The target is a YCII-related domain-containing protein from the Bacteroidota/Chlorobiota group, and the sequence here may be just one domain of it. Its site combines a helical face, rich in small and hydrophobic residues, with a neighbouring loop and several strands.

Target sequence: MKKEQIFMMIFRFTPNFEYQPTAEEQAQMHQEWGGFIGNLALKEKLVNTYQLGFEGKQIATNLSTSDGITISNNQTIGGTMVVTSNSIEEAVEMAKDCPILKMGGTVEVRSIIPMEN

Starting design, a 72-residue minibinder: SKLKELIAKVIAIFEDVAEKGALHRLRSKVDEVIAAGNYKDSHIRYAKRVVKALLAMAKMFGGDDGDDDDDQ

The predicted pose of the binder on its target:
Amino acid sequence: MKKEQIFMMIFRFTPNFEYQPTAEEQAQMHQEWGGFIGNLALKEKLVNTYQLGFEGKQIATNLSTSDGITISNNQTIGGTMVVTSNSIEEAVEMAKDCPILKMGGTVEVRSIIPMEN
Amino acid sequence: SKLKELIAKVIAIFEDVAEKGALHRLRSKVDEVIAAGNYKDSHIRYAKRVVKALLAMAKMFGGDDGDDDDDQ
């Protein structure tokens, strides 16, 4: 029996609220991200994608809350993409095509433990 | 396959509207393709998921009018 696994790609980047791309830079970014997502979709490996905003709150163990998102090593999570793959090694190879890596971002690939198959 | 045919058309439309700065037209142009074709509902649902993924990605890095769809 062949088992296909589910992985989450977690995209992190350095926030820059003053960044204003030119129309040409924006088109290039769209083309590169379109190629990445399109290739995964053509292989029927794309499950889900989410973009995260900058509004957030954190809840501490003592139940107190604070405003803001977690920034670590000058990066924060910008979004996620869920894909299917036969192995984490394959999922990592797929993630290496992500354009965020050229922009100084990073991709973390984590397996998703299914609740019910 | 019919699904790959539809996805290829979605990608082609995305590349065209992105180059022209017209991402707000992506969903309507995809709807035109779906209406002109003979696709299964499951394939249409997947294609619309791809459209949403493309639009979400477009906004991640300084977004333009990609989510600003007056049809919704």
């Amino acid at each position: 029996m062949k088992k296909e696994q589910i992985f989450m790609m977690i995209f992190r980047f350095t926030p820059n609220f003053e960044y204003q791309p030119t129309a040409e830079e924006q088109a290039q970014m769209h083309q590169e991200w379109g190629g990445f997502i399109g290739n995964l979709a053509l292989k029927e490996k794309l499950v889900n994608t989410y973009q995260l905003g900058f509004e957030g709150k954190q809840i501490a163990t003592n139940l107190s809350t604070s405003d803001g998102i977690t920034i670590s090593n000058n990066q924060t999570i910008g979004g996620t993409m869920v894909v299917t793959s036969n192995s984490i090694e394959e999922a990592v190879e797929m993630a290496k095509d992500c354009p965020i890596l050229k922009m100084g971002g990073t991709v973390e690939v984590r397996s998703i433990i299914p609740m019910e198959n | 396959s019919k699904l790959k045919e539809l996805i290829a058309k979605v990608i082609a439309i995305f590349e065209d509207v992105a180059e022209k700065g017209a991402l707000h037209r992506l969903r309507s142009k995809v709807d035109e393709v779906i209406a002109a074709g003979n696709y299964k509902d499951s394939h249409i649902r997947y294609a619309k998921r791809v459209v949403k993924a493309l639009l979400a990605m477009a906004k991640m890095f300084g977004g333009d009018d990609g989510d600003d769809d007056d049809d919704q």

At the start, binder helix 1 lies along the target from His30 to Glu44, while helix 3 meets target Trp33, Ile37, Ala41 and the backbone of Leu46 and Val47. All structures and effects on binding described here are computed, not measured.

## Trial 1: M60L and G62L

With M60L and G62L, the predicted affinity of the binder for the target rises. In the binder loop after helix 3, Leu60 keeps methionine's contact with target Trp33 and adds Gly78. Position 62 only grazes the target, at Gln26 before and Phe54 after. Better hydrophobic packing may help, but neither swap can be credited alone. Both are carried forward.

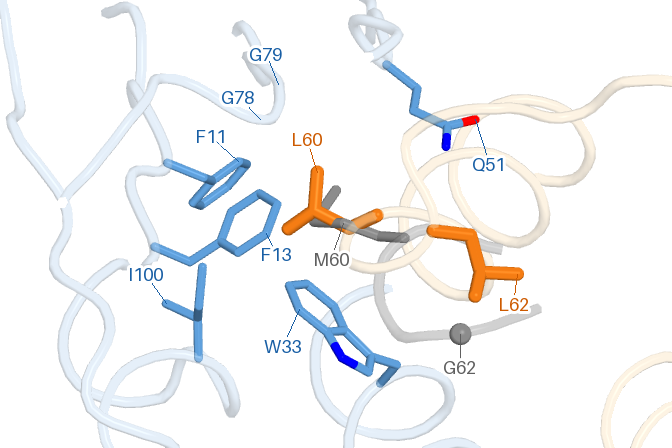
M60L and G62L, with old side chains in gray, new ones in orange and target residues, including Trp33, Gln51 and Gly78, in blue. The close-ups each come from a single predicted structure, whose polar contacts are dashed; the text goes by what most predictions agree on, which may be fewer bonds.

## Trial 2: M57F

M57F is evaluated for its effect on binding, and the computed call is unfavorable. On binder helix 3, Met57 rests against target Phe11, Trp33, Ile37 and Met81. Phenylalanine keeps these and adds Thr49, but hydrogen bonds elsewhere to the backbone of target Ala41 and Phe54 disappear. This ring may fit only by shifting its neighbours. Met57 stays.

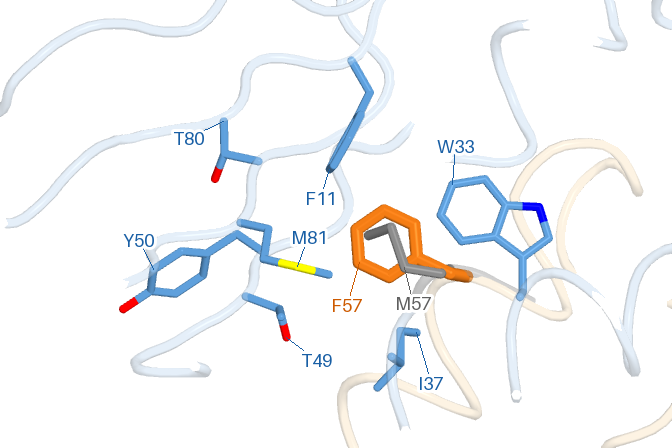
M57F among target Phe11, Trp33, Ile37, Thr49 and Met81.

## Trial 3: Y46N

After Y46N, the binder is predicted to hold the target about as tightly as the best design so far does. Tyr46, on binder helix 3, hydrogen-bonds to the backbone of target Ala41, Lys45 and Leu46, whereas asparagine reaches only Ala41. New contacts elsewhere, such as binder Ile11 with target Gly34, may offset the loss. The swap is not kept.

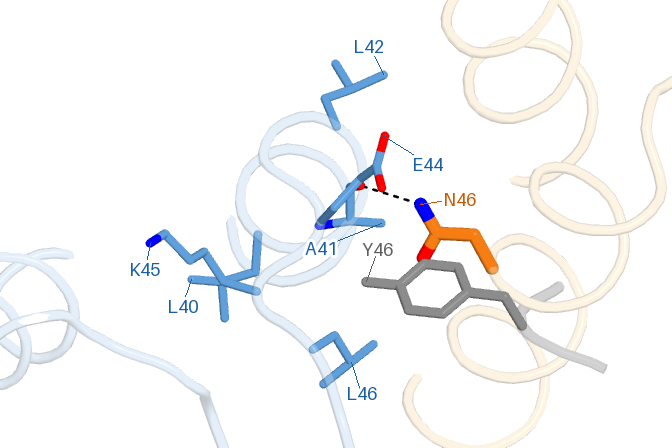
Y46N beside target Ala41, Glu44, Lys45 and Leu46.

## Trial 4: A18I

The prediction flags A18I as probably indistinguishable from the best design so far. Ala18, on binder helix 1, touches target His30, and isoleucine extends to Ala27 as well. Hydrogen bonds to target Ala41 and Phe54 are lost while one to His30 appears, so the changes may cancel. Ala18 stays.

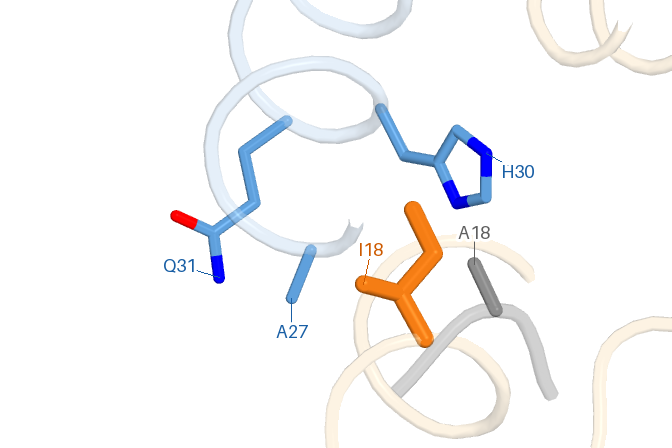
A18I beside target Ala27, His30 and Gln31.

## Trial 5: A53V

With A53V, predicted affinity falls sharply. At this position on binder helix 3, both side chains meet target Ile37, Leu46 and Thr49. However, binder Lys52 loses its hydrogen bond to the target's Thr49 backbone, and binder Leu60 leaves target Trp33. Valine, branched and less suited to helices, probably crowds a space that alanine already fills. The swap is dropped.

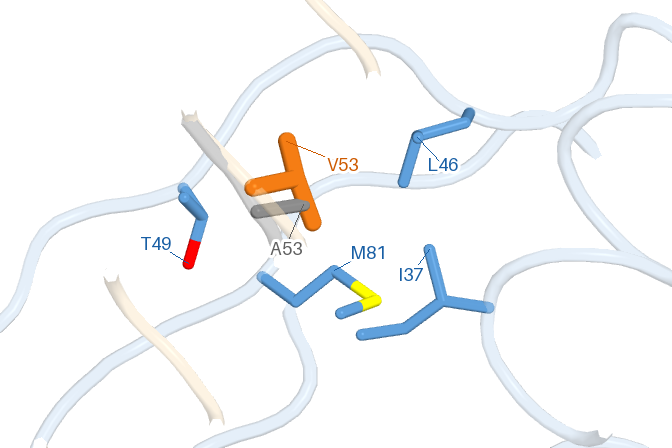
A53V among target Ile37, Leu46, Thr49 and Met81.

## Trial 6: E15Y

For E15Y, the computed call on binding is favorable. Glu15, on binder helix 1, has no stable contact with the target. Tyrosine lies against target Gln31 and Gly34 and hydrogen-bonds to the backbone of Gln31 and Gly35. Glycines leave a helix's backbone exposed, which plausibly suits a flat ring tipped with a hydroxyl. E15Y is carried forward.

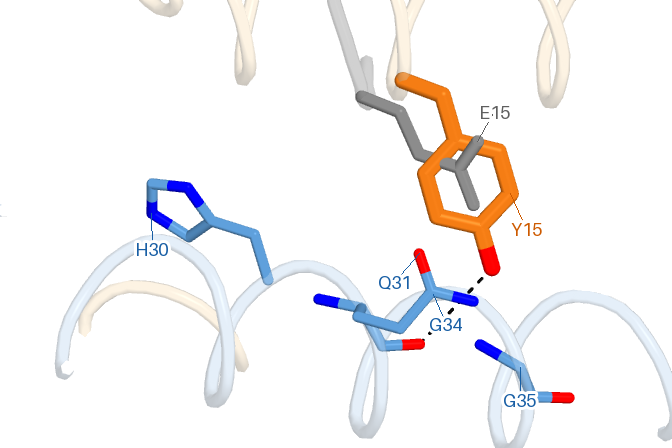
E15Y beside target His30, Gln31, Gly34 and Gly35.

## Trial 7: M57W

After M57W, the binder is expected to grip the target more tightly than the best design so far does. Tryptophan keeps methionine's contacts with target Phe11, Trp33 and Ile37, and trades Met81 for Gln51 and Gly79. It also hydrogen-bonds to target Thr49 and, through its backbone, to Trp33. Since phenylalanine fares worse here, the gain probably reflects the indole's reach and NH donor more than aromaticity alone. M57W is carried forward.

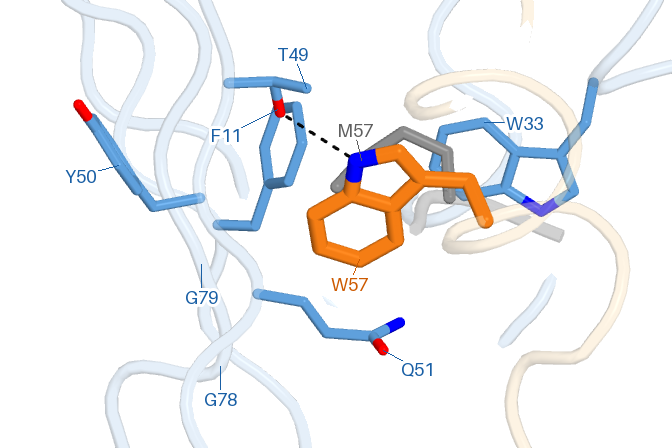
M57W among target Phe11, Trp33, Thr49, Gln51 and Gly79.

## Trial 8: R49K

R49K is flagged as probably level with the best design so far in modelled binding. Arg49, on binder helix 3, hydrogen-bonds to the backbone of target Val47. Lysine preserves that bond and adds packing against the same residue, so one long, positive side chain seems to stand in for the other. Arg49 stays.

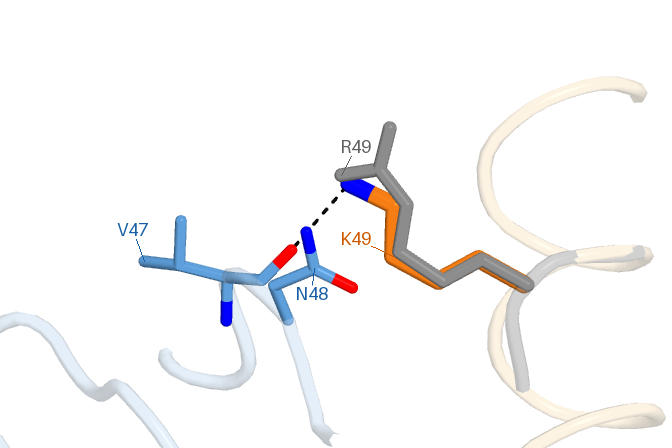
R49K beside target Val47 and Asn48.

## Trial 9: A18H

With A18H, predicted affinity drops steeply. Histidine keeps alanine's contact with target His30, adds a hydrogen bond to it and reaches Ala27. These contacts do not explain the result. As isoleucine is tolerated, the cost may lie in accommodating a rigid, polar ring. The swap is dropped.

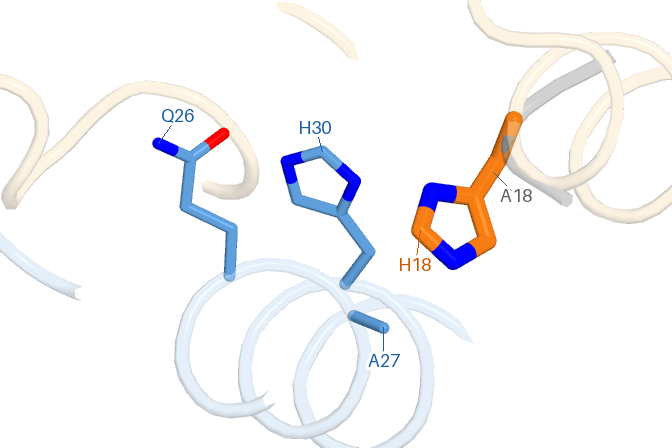
A18H beside target Gln26, Ala27 and His30.

## Trial 10: Y46F

Y46F is assessed for its effect on binding, and the prediction is neutral. Without the hydroxyl, the binder's ring still rests on target Ala41 but loses both its packing and its hydrogen bond with Leu46. As with asparagine, the link to target Leu46 appears dispensable. Binder Tyr46 stays.

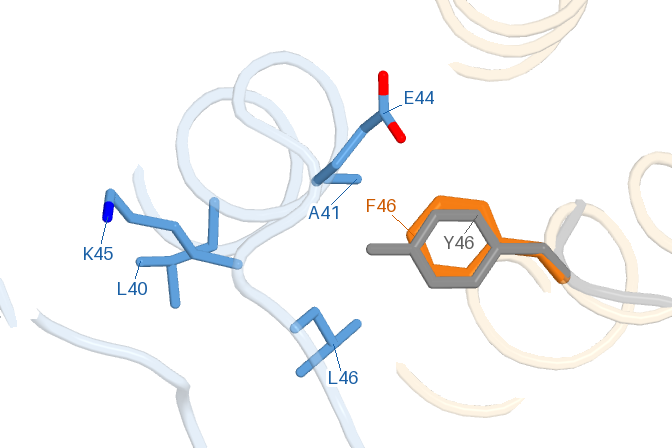
Y46F beside target Leu40, Ala41 and Leu46.

## Trial 11: R49V

After R49V, the modelled hold on the target about matches that of the best design so far. Valine gives up arginine's hydrogen bond to target Val47 and leans on Leu46 instead. Either that bond is worth little or the new hydrophobic contact makes up for it. The swap is not kept.

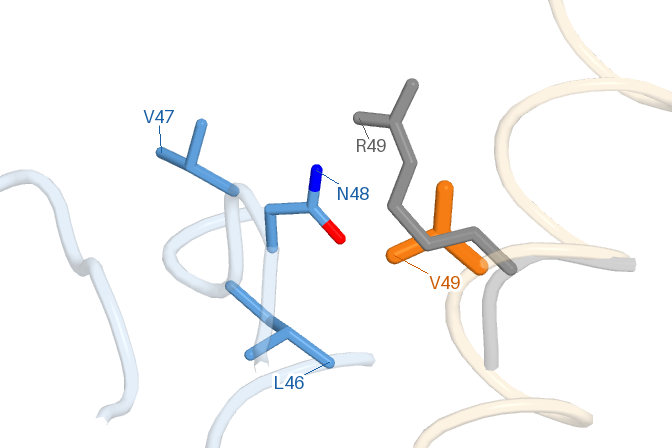
R49V beside target Leu46, Val47 and Asn48.

## Trial 12: L60Y and F61M

Together, L60Y and F61M are predicted to bind much like the best design so far. In the binder loop, Leu60 by now only skims the target, whereas tyrosine settles against target Phe13 and Gln51. Binder Phe61 touches target Tyr19, Met29 and Met103; methionine keeps only Met103 and adds Phe13. A gain at one position could mask a loss at the other. Neither swap is kept.

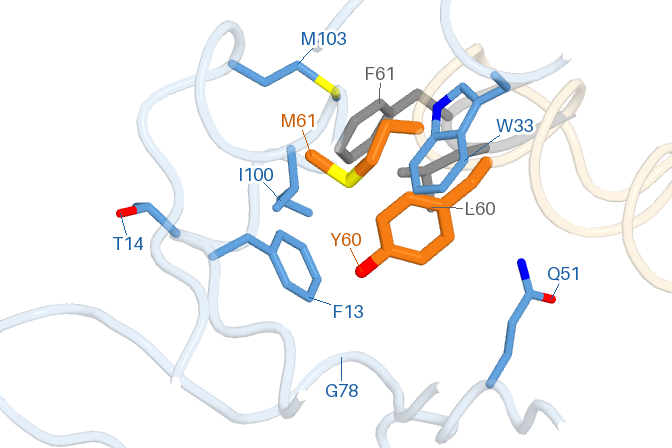
L60Y and F61M among target Phe13, Trp33, Gln51 and Met103.

## Trial 13: A18Y and R49W

With A18Y and R49W, computed affinity falls a long way. Binder Tyr18 keeps alanine's contact with target His30 and hydrogen-bonds to the Ala27 backbone. Binder Trp49 replaces arginine's hydrogen bond with packing along target Leu46 to Thr49, while binder Tyr46 and Ala53 lose packing. The A18H result makes the ring at 18 a suspect, but neither swap is tested alone. Both are dropped.

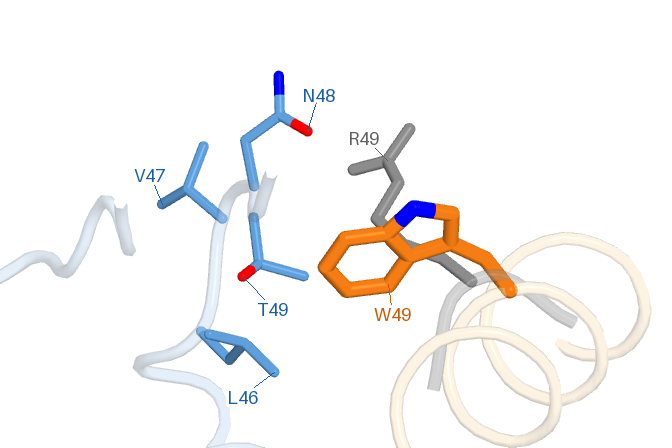
R49W beside target Leu46, Val47, Asn48 and Thr49.

## Trial 14: Y46I

For Y46I, the predicted effect on binding is unfavorable. Tyrosine touches target Ala41 and Leu46, but isoleucine finds no lasting contact, and binder Val50 also slips off target Ala41. Asparagine and phenylalanine both reach target Ala41 and are tolerated, which suggests that this is the useful contact. Binder Tyr46 stays.

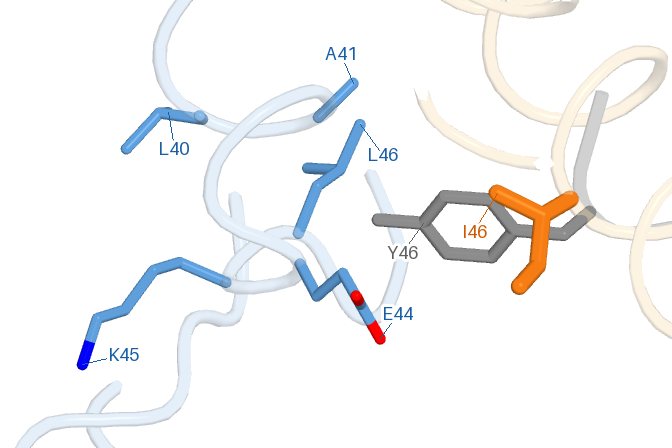
Y46I with target Ala41, Glu44 and Leu46.

## Trial 15: V50K

After V50K, the binder is predicted to hold the target far more loosely than the best design so far does. Val50, on binder helix 3, sits against target Ala41. The lysine variant cannot be placed reliably on the target, so its contacts are unknown. A long, charged side chain probably suits this close, nonpolar spot poorly. The swap is dropped.

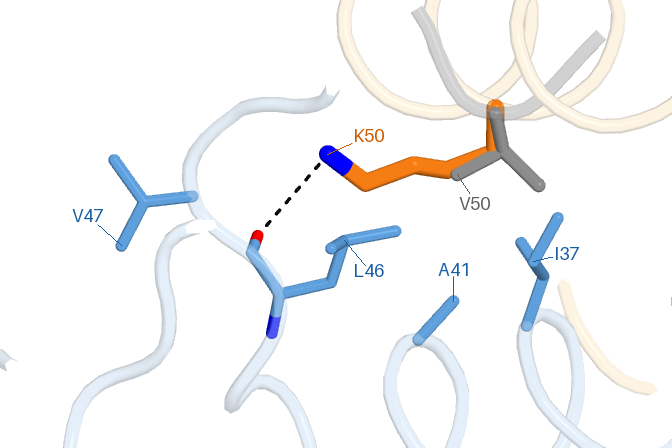
V50K with target Ile37, Ala41, Leu46 and Val47.

## Trial 16: F14L

The prediction flags F14L as probably much looser than the best design so far. Phe14, on binder helix 1, spans target His30 and Gly34, while leucine reaches only Gly34. Next door, binder Tyr15 loses its hydrogen bonds to the target backbone and its contact with Gly34. The phenyl ring may therefore both cover the target helix and position its neighbour. Phe14 stays.

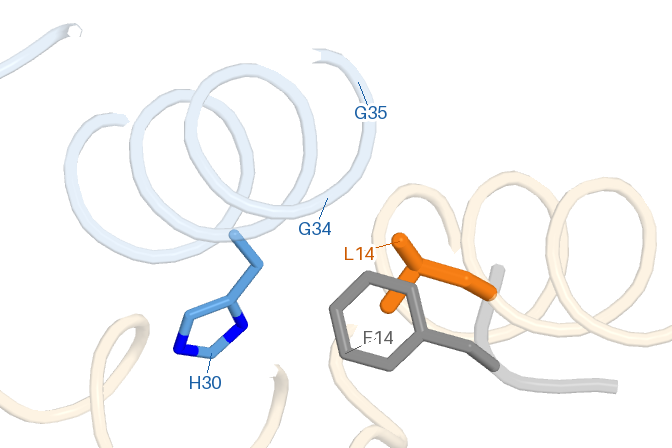
F14L beside target His30, Gly34 and Gly35.

## Trial 17: A58K

With A58K, expected affinity falls. Ala58, on binder helix 3, lightly brushes target His30 and Trp33, and lysine only grazes Gln51. Packing is lost between binder Tyr46 and target Leu46, and between binder Phe61 and target Tyr19. The longer, charged side chain may disturb the fit while adding little. Ala58 stays.

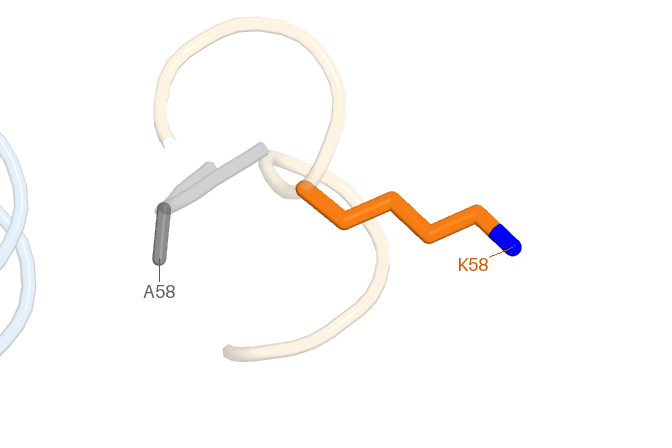
A58K, with the old binder laid onto the new pose and no target residue near enough to draw.

## The final design

The best design overall carries M60L, G62L, E15Y and M57W. It is predicted to bind far better than the starting design, and its interface is modelled with confidence.

Final sequence: SKLKELIAKVIAIFYDVAEKGALHRLRSKVDEVIAAGNYKDSHIRYAKRVVKALLAWAKLFLGDDGDDDDDQ

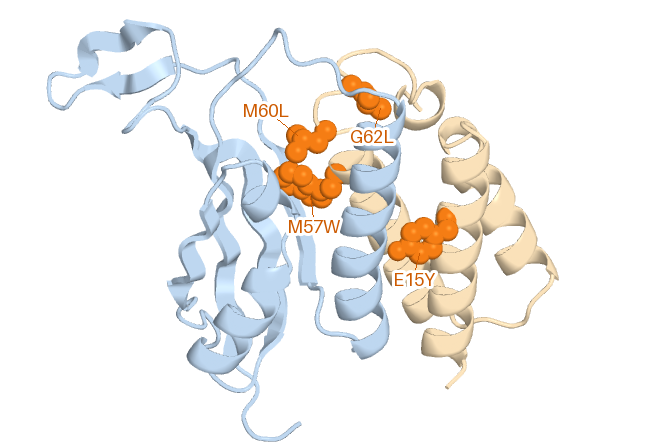
The whole final complex, with the target in pale blue, the binder in pale orange and the side chains changed by E15Y, M57W, M60L and G62L as orange spheres.

## What this target wants from a binder

Along the target helix from His30 to Gly35, the predictions favor flat aromatic side chains: binder Phe14 for packing, and Tyr15 for packing plus hydrogen bonds to exposed backbone. At binder position 57 they favor tryptophan, which lies among target Phe11, Trp33 and Ile37 and bonds to Thr49. Leucines at binder positions 60 and 62 are favored as a pair. Binder Ile7, Ile11 and Leu54 supply further hydrophobic contacts, though no trial varies them.

Close contacts appear to suit compact, nonpolar residues, namely binder Val50 against target Ala41 and binder Ala53 against target Ile37. Other binder positions are more forgiving: 46 accepts tyrosine, phenylalanine or asparagine, all reaching target Ala41, while 49 accepts arginine, lysine or valine, and 18 accepts alanine or isoleucine.

In the binder, the predictions weigh most heavily against leucine at 14, histidine at 18, lysine at 50, valine at 53 and the pairing of Tyr18 with Trp49. They also disfavor isoleucine at 46, phenylalanine at 57 and lysine at 58.